# Editing an antibody Fv against the biotin carrier protein MADF

The binder covers a stretch of strands and loops on the bacterial biotin carrier protein MADF. This surface runs from a cluster of acidic side chains to a patch of methionines and other nonpolar residues. All structures and binding effects here are computed, and none has been tested experimentally.

Target sequence: MSTEVKSPIPGKIVEILVNVGDQVAEDEEIIVMEAMKMKNPVYSTAAGSVQEIKVKEGEEVNEDQVLVVLG

Starting Fv: VH: EVQLQQSGPELVKPGASVKISCKASGYIIITRRMNWVKQSPEKSLEWIGEMLPNKSEATYNQNFKAKATLTVDQSSSTAYMQLKSLTSEDSAVYYCARPLIDYFVFFNRALDVWGTGTTVTVSS VL: DIQMTQSPASLSASVGATVTITCRTSENLDGFVAWYQQRQGKSPQLLVYAADNLADGVPSRFSGSGSGTQYSLKINSLQSEDVARYYCQHKDDDLMTFGGGTQLEIK

Modelled complex:
């Protein structure tokens, strides 16, 4: 079963902290986003293996846009 | 049942150092940053810094950069703060605290679990 | 640096009253304000985060509101166990800042 980690707010991807194949824990910081001129982590909502990273550093994203897929 | 259990009270002499421990239970300590906060006898709260344990990186309040060193030992699930060159102005209660995670409220920067507190008294 | 000014510094009210504590800020904080309760001899406890989100386990008589440079914590139907010191808090990328605190007493 895969889990999609989605952007909670429109913003910019500042840093991607994981690579495809990494094992992540629930609540682990996986992406740093900037919105309203402040940077905040996006957290993994589940434990799992990173199957796909659907964004790039510097990319502008919309609310609910899928950022990372976990397996 | 997440808990942050801190080490007991310290009575120390000026110029000494102290290392305060903060033992985490009920979660994996490296999944959240660890914050440290000073509460003065006048009850003011002052943020000391935060430690991102999985990267061994800390961010400090400039006022504490020469005073405090933050570390984490994952194997013992314990965060530490060392305070050096103690003076009477360092007499305070010190708390560790972890951030709240809310996957839908992105810009929360609140601290949901606070440690039990460690009283440091610097004698004359 | 962001300044957070709490008012009042102290407050006395009867059981059953409604009270409001205010936090004024030197800059627009965009709702990134939290509120804490600290009972005497205890660690702070989170009440409200992101201006108006009630933390788990906090009684519904507590509520937060505000935007921009002014934020409030409201306690309806004041109870004797609400005697505590209350703090507002913000963190930007560089610094976490707390208000000076408000001491609440029952008269």
């Amino acid at each position: 079963m895969s889990t999609e980690v989605k952007s909670p707010i429109p913003g910019k991807i500042v840093e991607i902290l994981v690579n495809v194949g990494d094992q992540v824990a629930e609540d682990e910081e996986i992406i740093v986003m900037e919105a309203m001129k402040m940077k905040n982590p996006v957290y993994s909502t589940a434990a799992g293996s990173v199957q796909e990273i659907k964004v790039k550093e510097g990319e502008e994203v919309n609310e609910d846009q899928v950022l990372v897929v976990l397996g | 049942e997440v808990q942050l259990q801190q080490s007991g009270p310290e009575l120390v002499k000026p110029g000494a150092s102290v290392k305060i421990s903060c033992k985490a239970s009920g979660y994996i300590i490296i999944t959240r940053r660890m914050n440290w906060v000073k509460q003065s006898p006048e009850k003011s709260l002052e943020w000391i810094g935060e430690m991102l344990p999985n990267k061994s990186e800390a961010t400090y309040n400039q006022n504490f950069k020469a005073k405090a060193t933050l570390t984490v030992d994952q194997s013992s699930s314990t965060a530490y703060m060392q305070l050096k060159s103690l003076t009477s102005e360092d007499s305070a209660v010190y708390y560790c605290a972890r951030p709240l995670i809310d996957y839908f409220v992105f810009f929360n920067r609140a601290l949901d679990v606070w440690g039990t507190g460690t009283t440091v008294t610097v004698s004359s | 640096d962001i300044q957070m000014t709490q008012s009042p510094a102290s407050l006395s009210a009867s059981v059953g009253a409604t009270v409001t504590i205010t936090c004024r800020t030197s800059e627009n904080l965009d709702g990134f304000v939290a509120w804490y309760q600290q009972r005497q001899g205890k660690s702070p406890q989170l009440l409200v985060y992101a201006a108006d989100n009630l933390a788990d386990g906090v009684p519904s008589r507590f509520s937060g509101s505000g935007s921009g440079t002014q934020y409030s914590l409201k306690i309806n139907s004041l109870q004797s166990e609400d005697v505590a010191r209350y703090y507002c808090q913000h963190k930007d990328d560089d610094l976490m800042t707390f208000g000076g605190g408000t001491q609440l007493e029952i008269k």

Numbering is sequential along each chain. Binder residues are marked heavy or light, and unmarked residues belong to the target.

At the start, heavy Arg32, Arg33 and Lys55 form salt bridges with target Asp27, Glu29 and Glu15, respectively. Heavy CDR-H3 reaches from Tyr43 across to Ile9, while the light chain meets Met36, Met38 and Lys39. Each step edits the parent sequence, meaning the best design so far.

## Step 1: heavy Y103K, heavy R109Y, light A55F

The binder bearing heavy Y103K, heavy R109Y and light A55F is predicted to engage the target far less tightly than the parent sequence does. Heavy Tyr103 hydrogen-bonds to Asp27 and rests against Tyr43 and Thr45, but lysine holds no lasting contact despite the nearby acid. Heavy Tyr109 preserves the arginine's contacts, and light position 55 stays off the target. The lost ring is the likeliest cause.

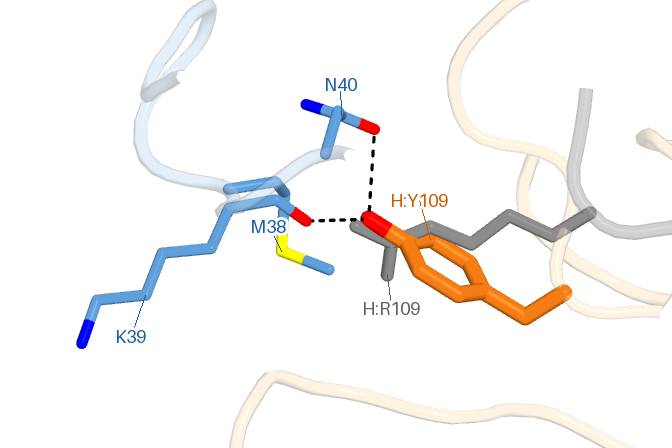
Heavy R109Y beside target Met38, Lys39 and Asn40, with the old side chain gray, the new one orange and target residues blue. These views use one predicted model apiece and draw its polar contacts as dashes; the description keeps to bonds found in a majority of the models.

## Step 2: heavy R33L, I101Q, F107A

For the heavy R33L, I101Q and F107A variant, predicted affinity declines sharply. No reliable pose emerges. The edits remove the charge facing Glu29, make the side chain against Asp27 and Tyr43 polar, and delete the ring covering Ile9, Ala35, Met38 and Asn40. Their individual costs cannot be separated.

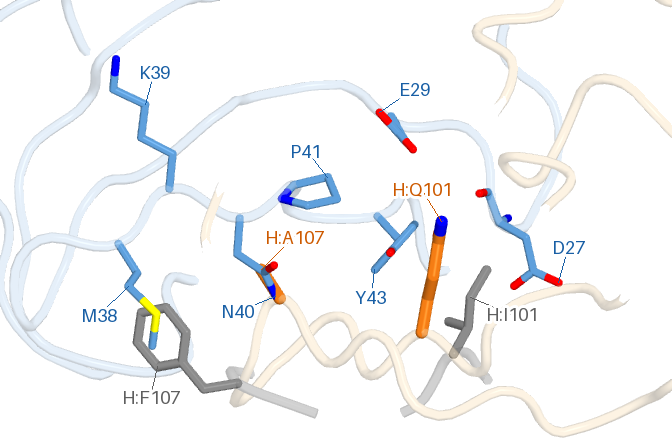
Heavy F107A and I101Q laid onto the parent's pose, near target Asp27, Met38, Asn40 and Tyr43.

## Step 3: heavy E57R, F104G

Heavy E57R with F104G is expected to improve binding. Heavy Glu57 has no stable partner, whereas arginine pairs with Glu15, and heavy Lys55 now lies against Leu17. Heavy position 104 makes no lasting contact in either form. Reversing a charge beside an acidic surface plausibly explains the gain, and both edits carry forward.

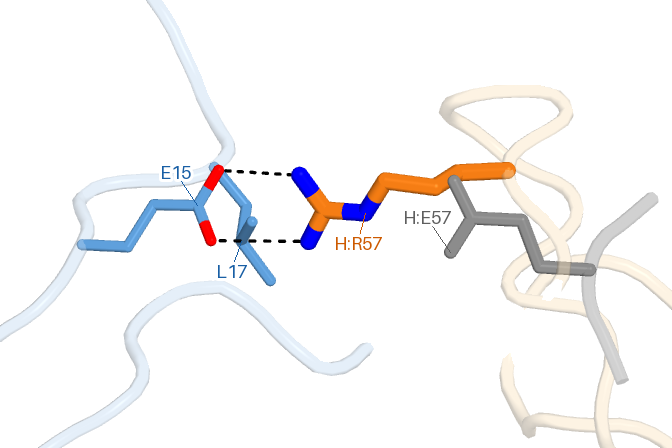
Heavy E57R with target Glu15 and Leu17.

## Step 4: heavy R57H, Y103H, F107T

Under heavy R57H, Y103H and F107T, modeled binding is much worse. Heavy His57, probably uncharged, loses the Glu15 bridge. Heavy His103 touches Tyr43 but lacks the tyrosine's hydrogen bonds to Asp27 and the Ser44 backbone. Heavy Thr107 only grazes Met36, where phenylalanine covers a broad nonpolar patch.

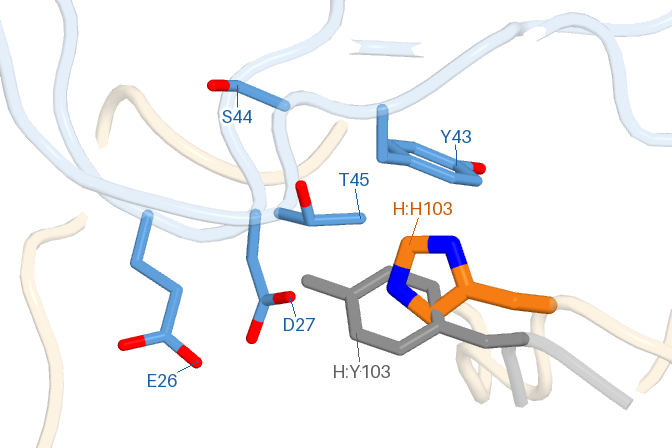
Heavy Y103H near target Asp27, Tyr43, Ser44 and Thr45.

## Step 5: heavy K55R, R109H

With heavy K55R and R109H, the binder is predicted to hold the target less tightly than the parent sequence does. Heavy Arg55 reproduces the lysine's contacts with Leu17. Heavy His109 keeps the hydrogen bond to Asn40 but loses the one to the Lys39 backbone, suggesting that histidine is too short.

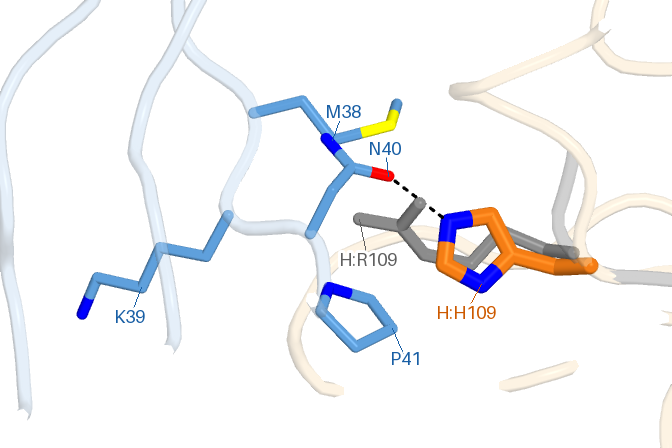
Heavy R109H beside target Met38, Lys39, Asn40 and Pro41.

## Step 6: heavy L52F, Y103D, F106Y

For the heavy L52F, Y103D and F106Y variant, computed affinity falls steeply. Heavy Phe52 retains Leu17 and adds Glu29, but the other edited positions disengage. Heavy Asp103 may be repelled by Asp27. The hydroxyl of heavy Tyr106 may fit poorly where phenylalanine nestles against Pro8, Ile9, Met33 and Asn40.

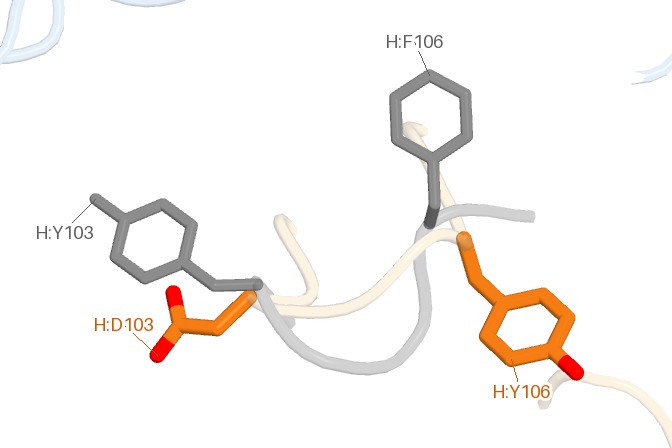
Heavy F106Y and Y103D, with the old binder laid onto the new pose.

## Step 7: heavy G104D

Heavy G104D is expected to strengthen binding. Neither residue makes a stable target contact. Nearby, heavy Tyr103 regains Tyr43 while heavy Phe106 loses Met33. These changes do not clearly explain the gain, though replacing glycine might steady the loop. The edit joins the parent sequence.

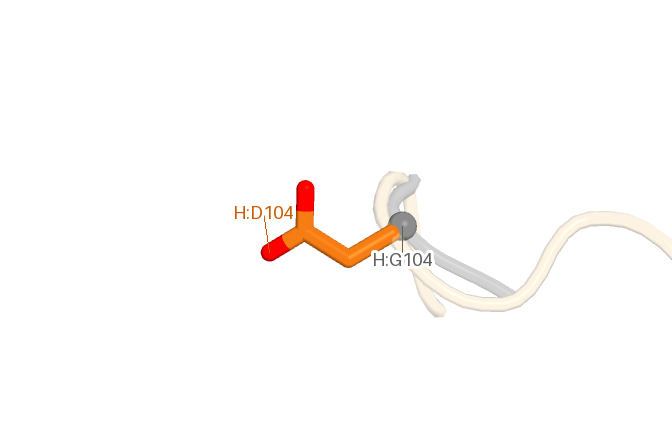
Heavy G104D in close-up.

## Step 8: light F32L, D93E

Under light F32L and D93E, predicted binding is far worse. Light Leu32 still touches Met38. Light Glu93 gains a salt bridge with Lys39 but gives up the aspartate's backbone hydrogen bond there and its contact with Met38. An exposed ion pair may be poor compensation for that close fit, and the lost ring may also matter.

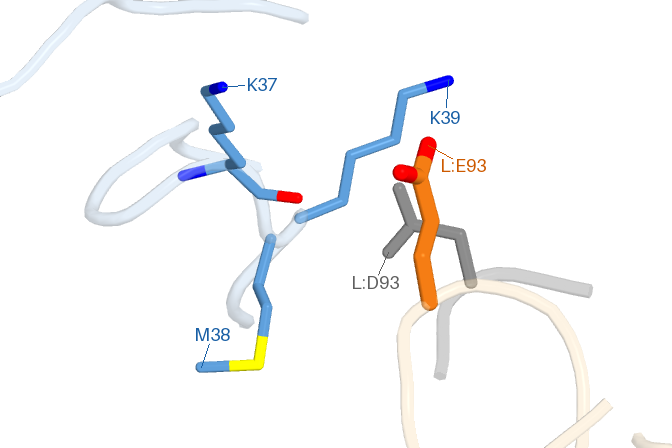
Light D93E with target Lys37, Met38 and Lys39.

## Step 9: heavy I28K

The binder bearing heavy I28K is predicted to engage the target about as tightly as the parent sequence does. Both side chains merely brush Ala25, and the new charge finds no acidic partner. The edit is not kept.

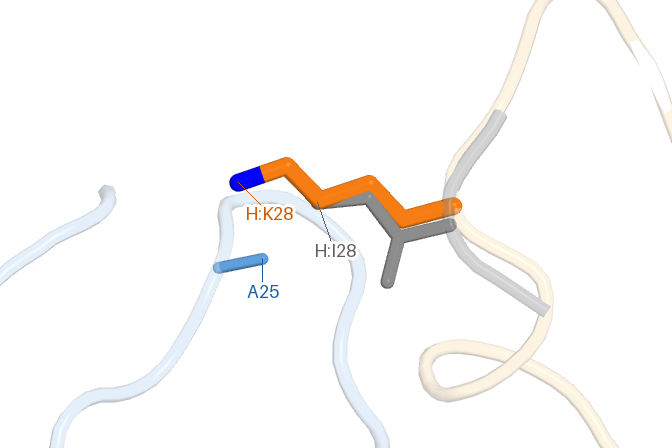
Heavy I28K near target Ala25.

## Step 10: light F32Y

For the light F32Y variant, predicted affinity holds roughly steady. The ring stays on Met38 and its hydroxyl bonds to Asn40, while light Asp93 slips off Met38. These changes may offset each other, and the parent sequence stands.

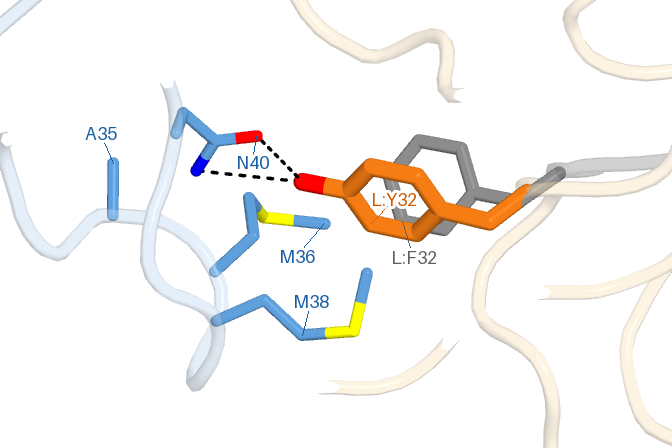
Light F32Y among target Ala35, Met36, Met38 and Asn40.

## Step 11: heavy R33D, N54D, F107Q

Heavy R33D, N54D and F107Q together are expected to weaken binding greatly. The complex has no dependable pose, so explanations are tentative. The aspartates bring negative charge toward Glu28 and Glu29, replacing a salt bridge with probable repulsion. Glutamine puts a polar group where the ring covers Ile9, Ala35 and Met36.

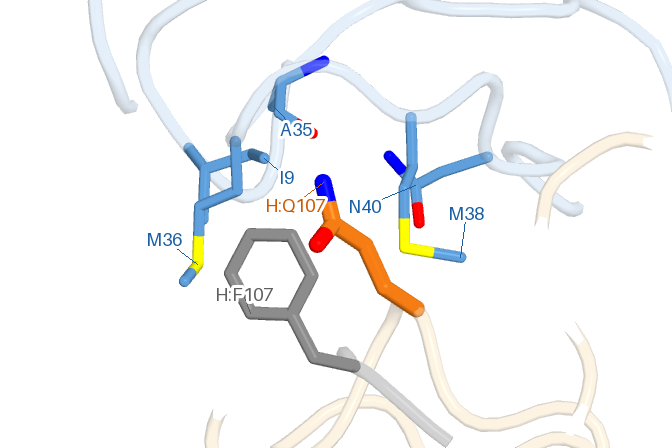
Heavy F107Q laid onto the parent's pose, near target Ile9, Ala35, Met36, Met38 and Asn40.

## Step 12: heavy K55R, Y103G, R109H

Under heavy K55R, Y103G and R109H, computed binding is much worse. Heavy Arg55 gains bonds to Asp22 and the Leu17 backbone. However, heavy Gly103 loses every tyrosine contact, heavy His109 only skims Lys39, and heavy Thr31 and Arg32 release their acidic partners. The drop exceeds that of step 5, pointing toward the glycine, although the parents differ.

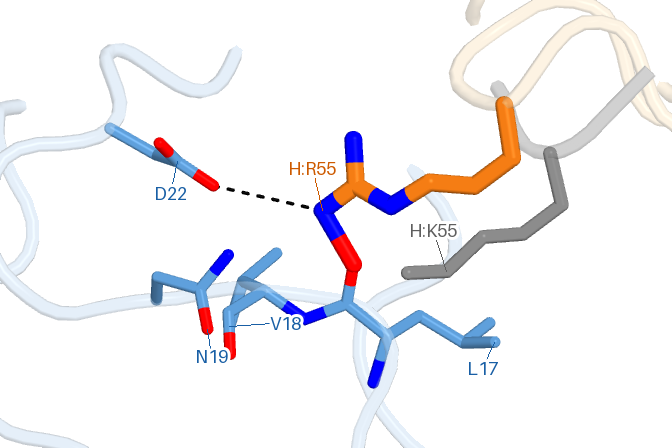
Heavy K55R with target Leu17, Val18, Asn19 and Asp22.

## Step 13: heavy R57P, heavy F107K, light F32L

The binder bearing heavy R57P, heavy F107K and light F32L is predicted to grip the target far less tightly than the parent sequence does. The pose shifts. Heavy Pro57 cannot pair with Glu15, and heavy Lys107 keeps only Met36, its charge probably unsuited to the nonpolar patch. Light Leu32 remains on Met38.

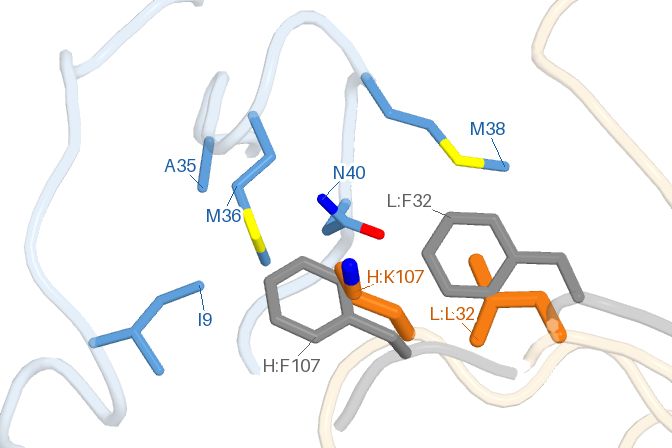
Heavy F107K and light F32L near target Ile9, Ala35, Met36, Met38 and Asn40.

## Step 14: heavy Y103A

For the heavy Y103A variant, modeled affinity declines. Alanine loses the hydrogen bonds to Asp27 and the Ser44 backbone, along with the packing against Tyr43 and Thr45. This lone edit shows that the tyrosine contributes in the model, probably through both ring and hydroxyl.

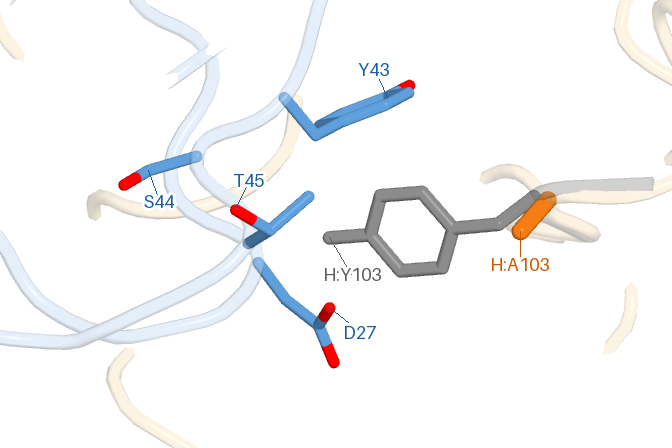
Heavy Y103A with target Asp27, Tyr43, Ser44 and Thr45.

## Step 15: heavy I30L, heavy L52S, light D30E

Heavy I30L, heavy L52S and light D30E are expected to weaken binding. Heavy Leu30 loses a faint touch on Glu28, the small, polar heavy Ser52 leaves Leu17, and light Glu30 loosens from Met36. Heavy Thr31 and Arg57 also lose their partners, which new CDR-H3 backbone bonds to Asn40 apparently cannot offset.

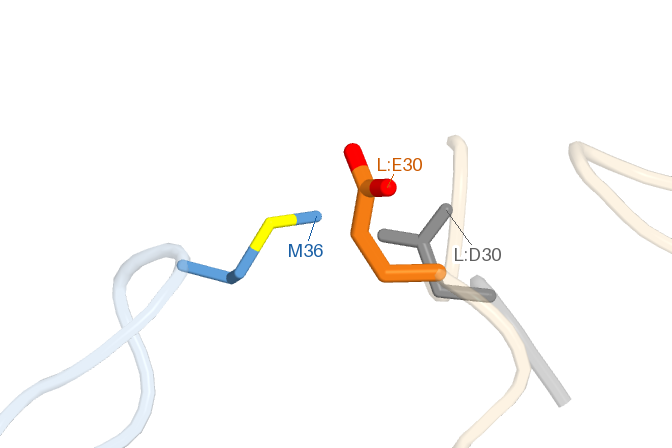
Light D30E beside target Met36.

## Step 16: heavy N54K, light D30N, light F32Y

Under heavy N54K, light D30N and light F32Y, predicted binding is better. Heavy Asn54 only grazes the target, whereas lysine lies along Leu17 and pairs with Glu28. Light Asn30 keeps Met36 while shedding a negative charge, and light Tyr32 again bonds to Asn40. Since light F32Y alone changes little, the new salt bridge is a plausible source of the gain, though it is not isolated. All three edits carry forward.

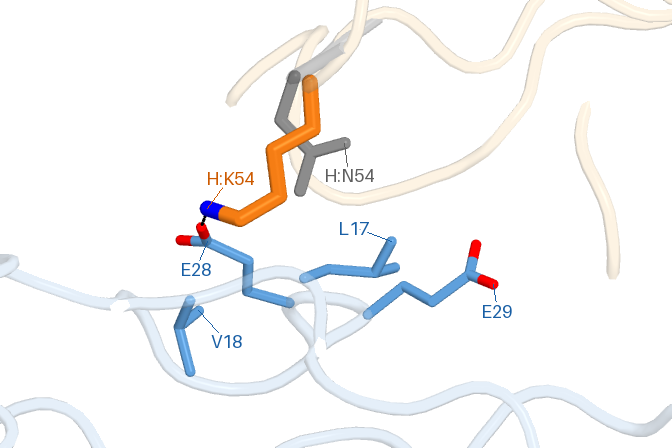
Heavy N54K with target Leu17, Val18, Glu28 and Glu29.

## Step 17: heavy K54N, R109H

With heavy K54N and R109H, the binder is predicted to engage the target much less tightly than the parent sequence does. Heavy Asn54 forfeits the Glu28 bridge and most of the Leu17 contact. Heavy His109 retains Asn40 but again misses the Lys39 backbone. Both losses probably contribute.

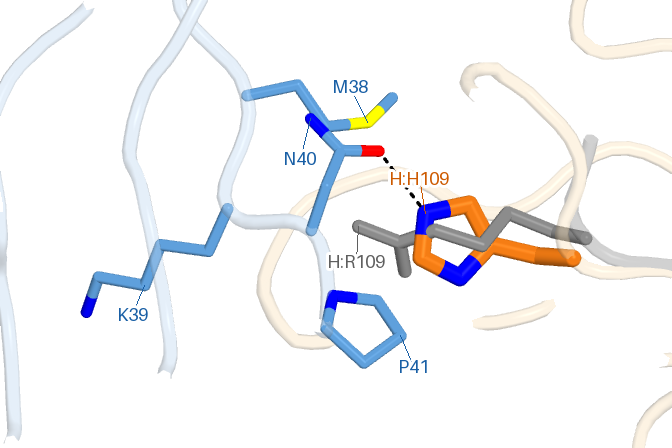
Heavy R109H near target Met38, Lys39, Asn40 and Pro41.

## The resulting design

The best design comes from step 16. It carries heavy N54K, E57R and F104D with light D30N and F32Y, and is predicted to bind far better than the start, with a confidently modeled interface.

Final Fv: VH: EVQLQQSGPELVKPGASVKISCKASGYIIITRRMNWVKQSPEKSLEWIGEMLPKKSRATYNQNFKAKATLTVDQSSSTAYMQLKSLTSEDSAVYYCARPLIDYDVFFNRALDVWGTGTTVTVSS VL: DIQMTQSPASLSASVGATVTITCRTSENLNGYVAWYQQRQGKSPQLLVYAADNLADGVPSRFSGSGSGTQYSLKINSLQSEDVARYYCQHKDDDLMTFGGGTQLEIK

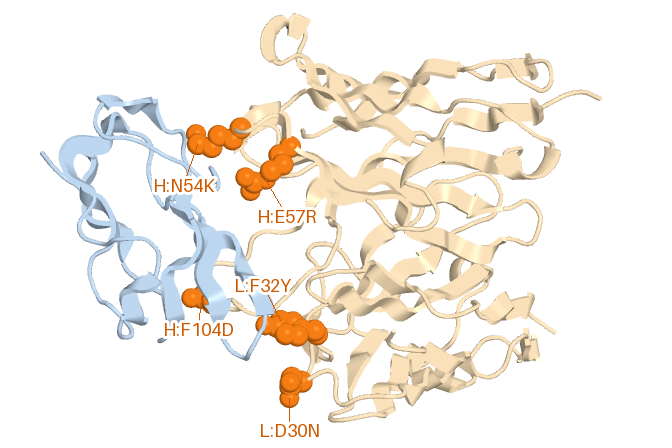
The final complex, with the target pale blue, the binder pale orange and side chains that differ from the start as orange spheres.

## What this target wants

The predictions favor long, positive side chains facing the acidic cluster: heavy Arg32 at Asp27, Arg33 at Glu29, Lys54 at Glu28 and Arg57 at Glu15. Heavy Leu52 and the lysine stems of heavy 54 and 55 cover Leu17. Positive charge without a partner, as at heavy 28, brings no predicted gain.

In CDR-H3, the models favor heavy Ile101 and Tyr103 around Asp27 and Tyr43, heavy Phe106 and Phe107 over the nonpolar patch around Ile9, and heavy Arg109 reaching Asn40 and the Lys39 backbone. Heavy Asp104 is preferred to glycine despite making no steady contact. The light chain does best with an aromatic ring at 32 against Met38 and the short Asp93 against the Lys39 backbone.

The predictions argue against acids facing the acidic cluster, replacing the contacting CDR-H3 rings, histidine at heavy 109, and trading a close backbone bond for a salt bridge. Most of these preferences rest on combined edits, with heavy Tyr103 and Asp104 having the most direct support.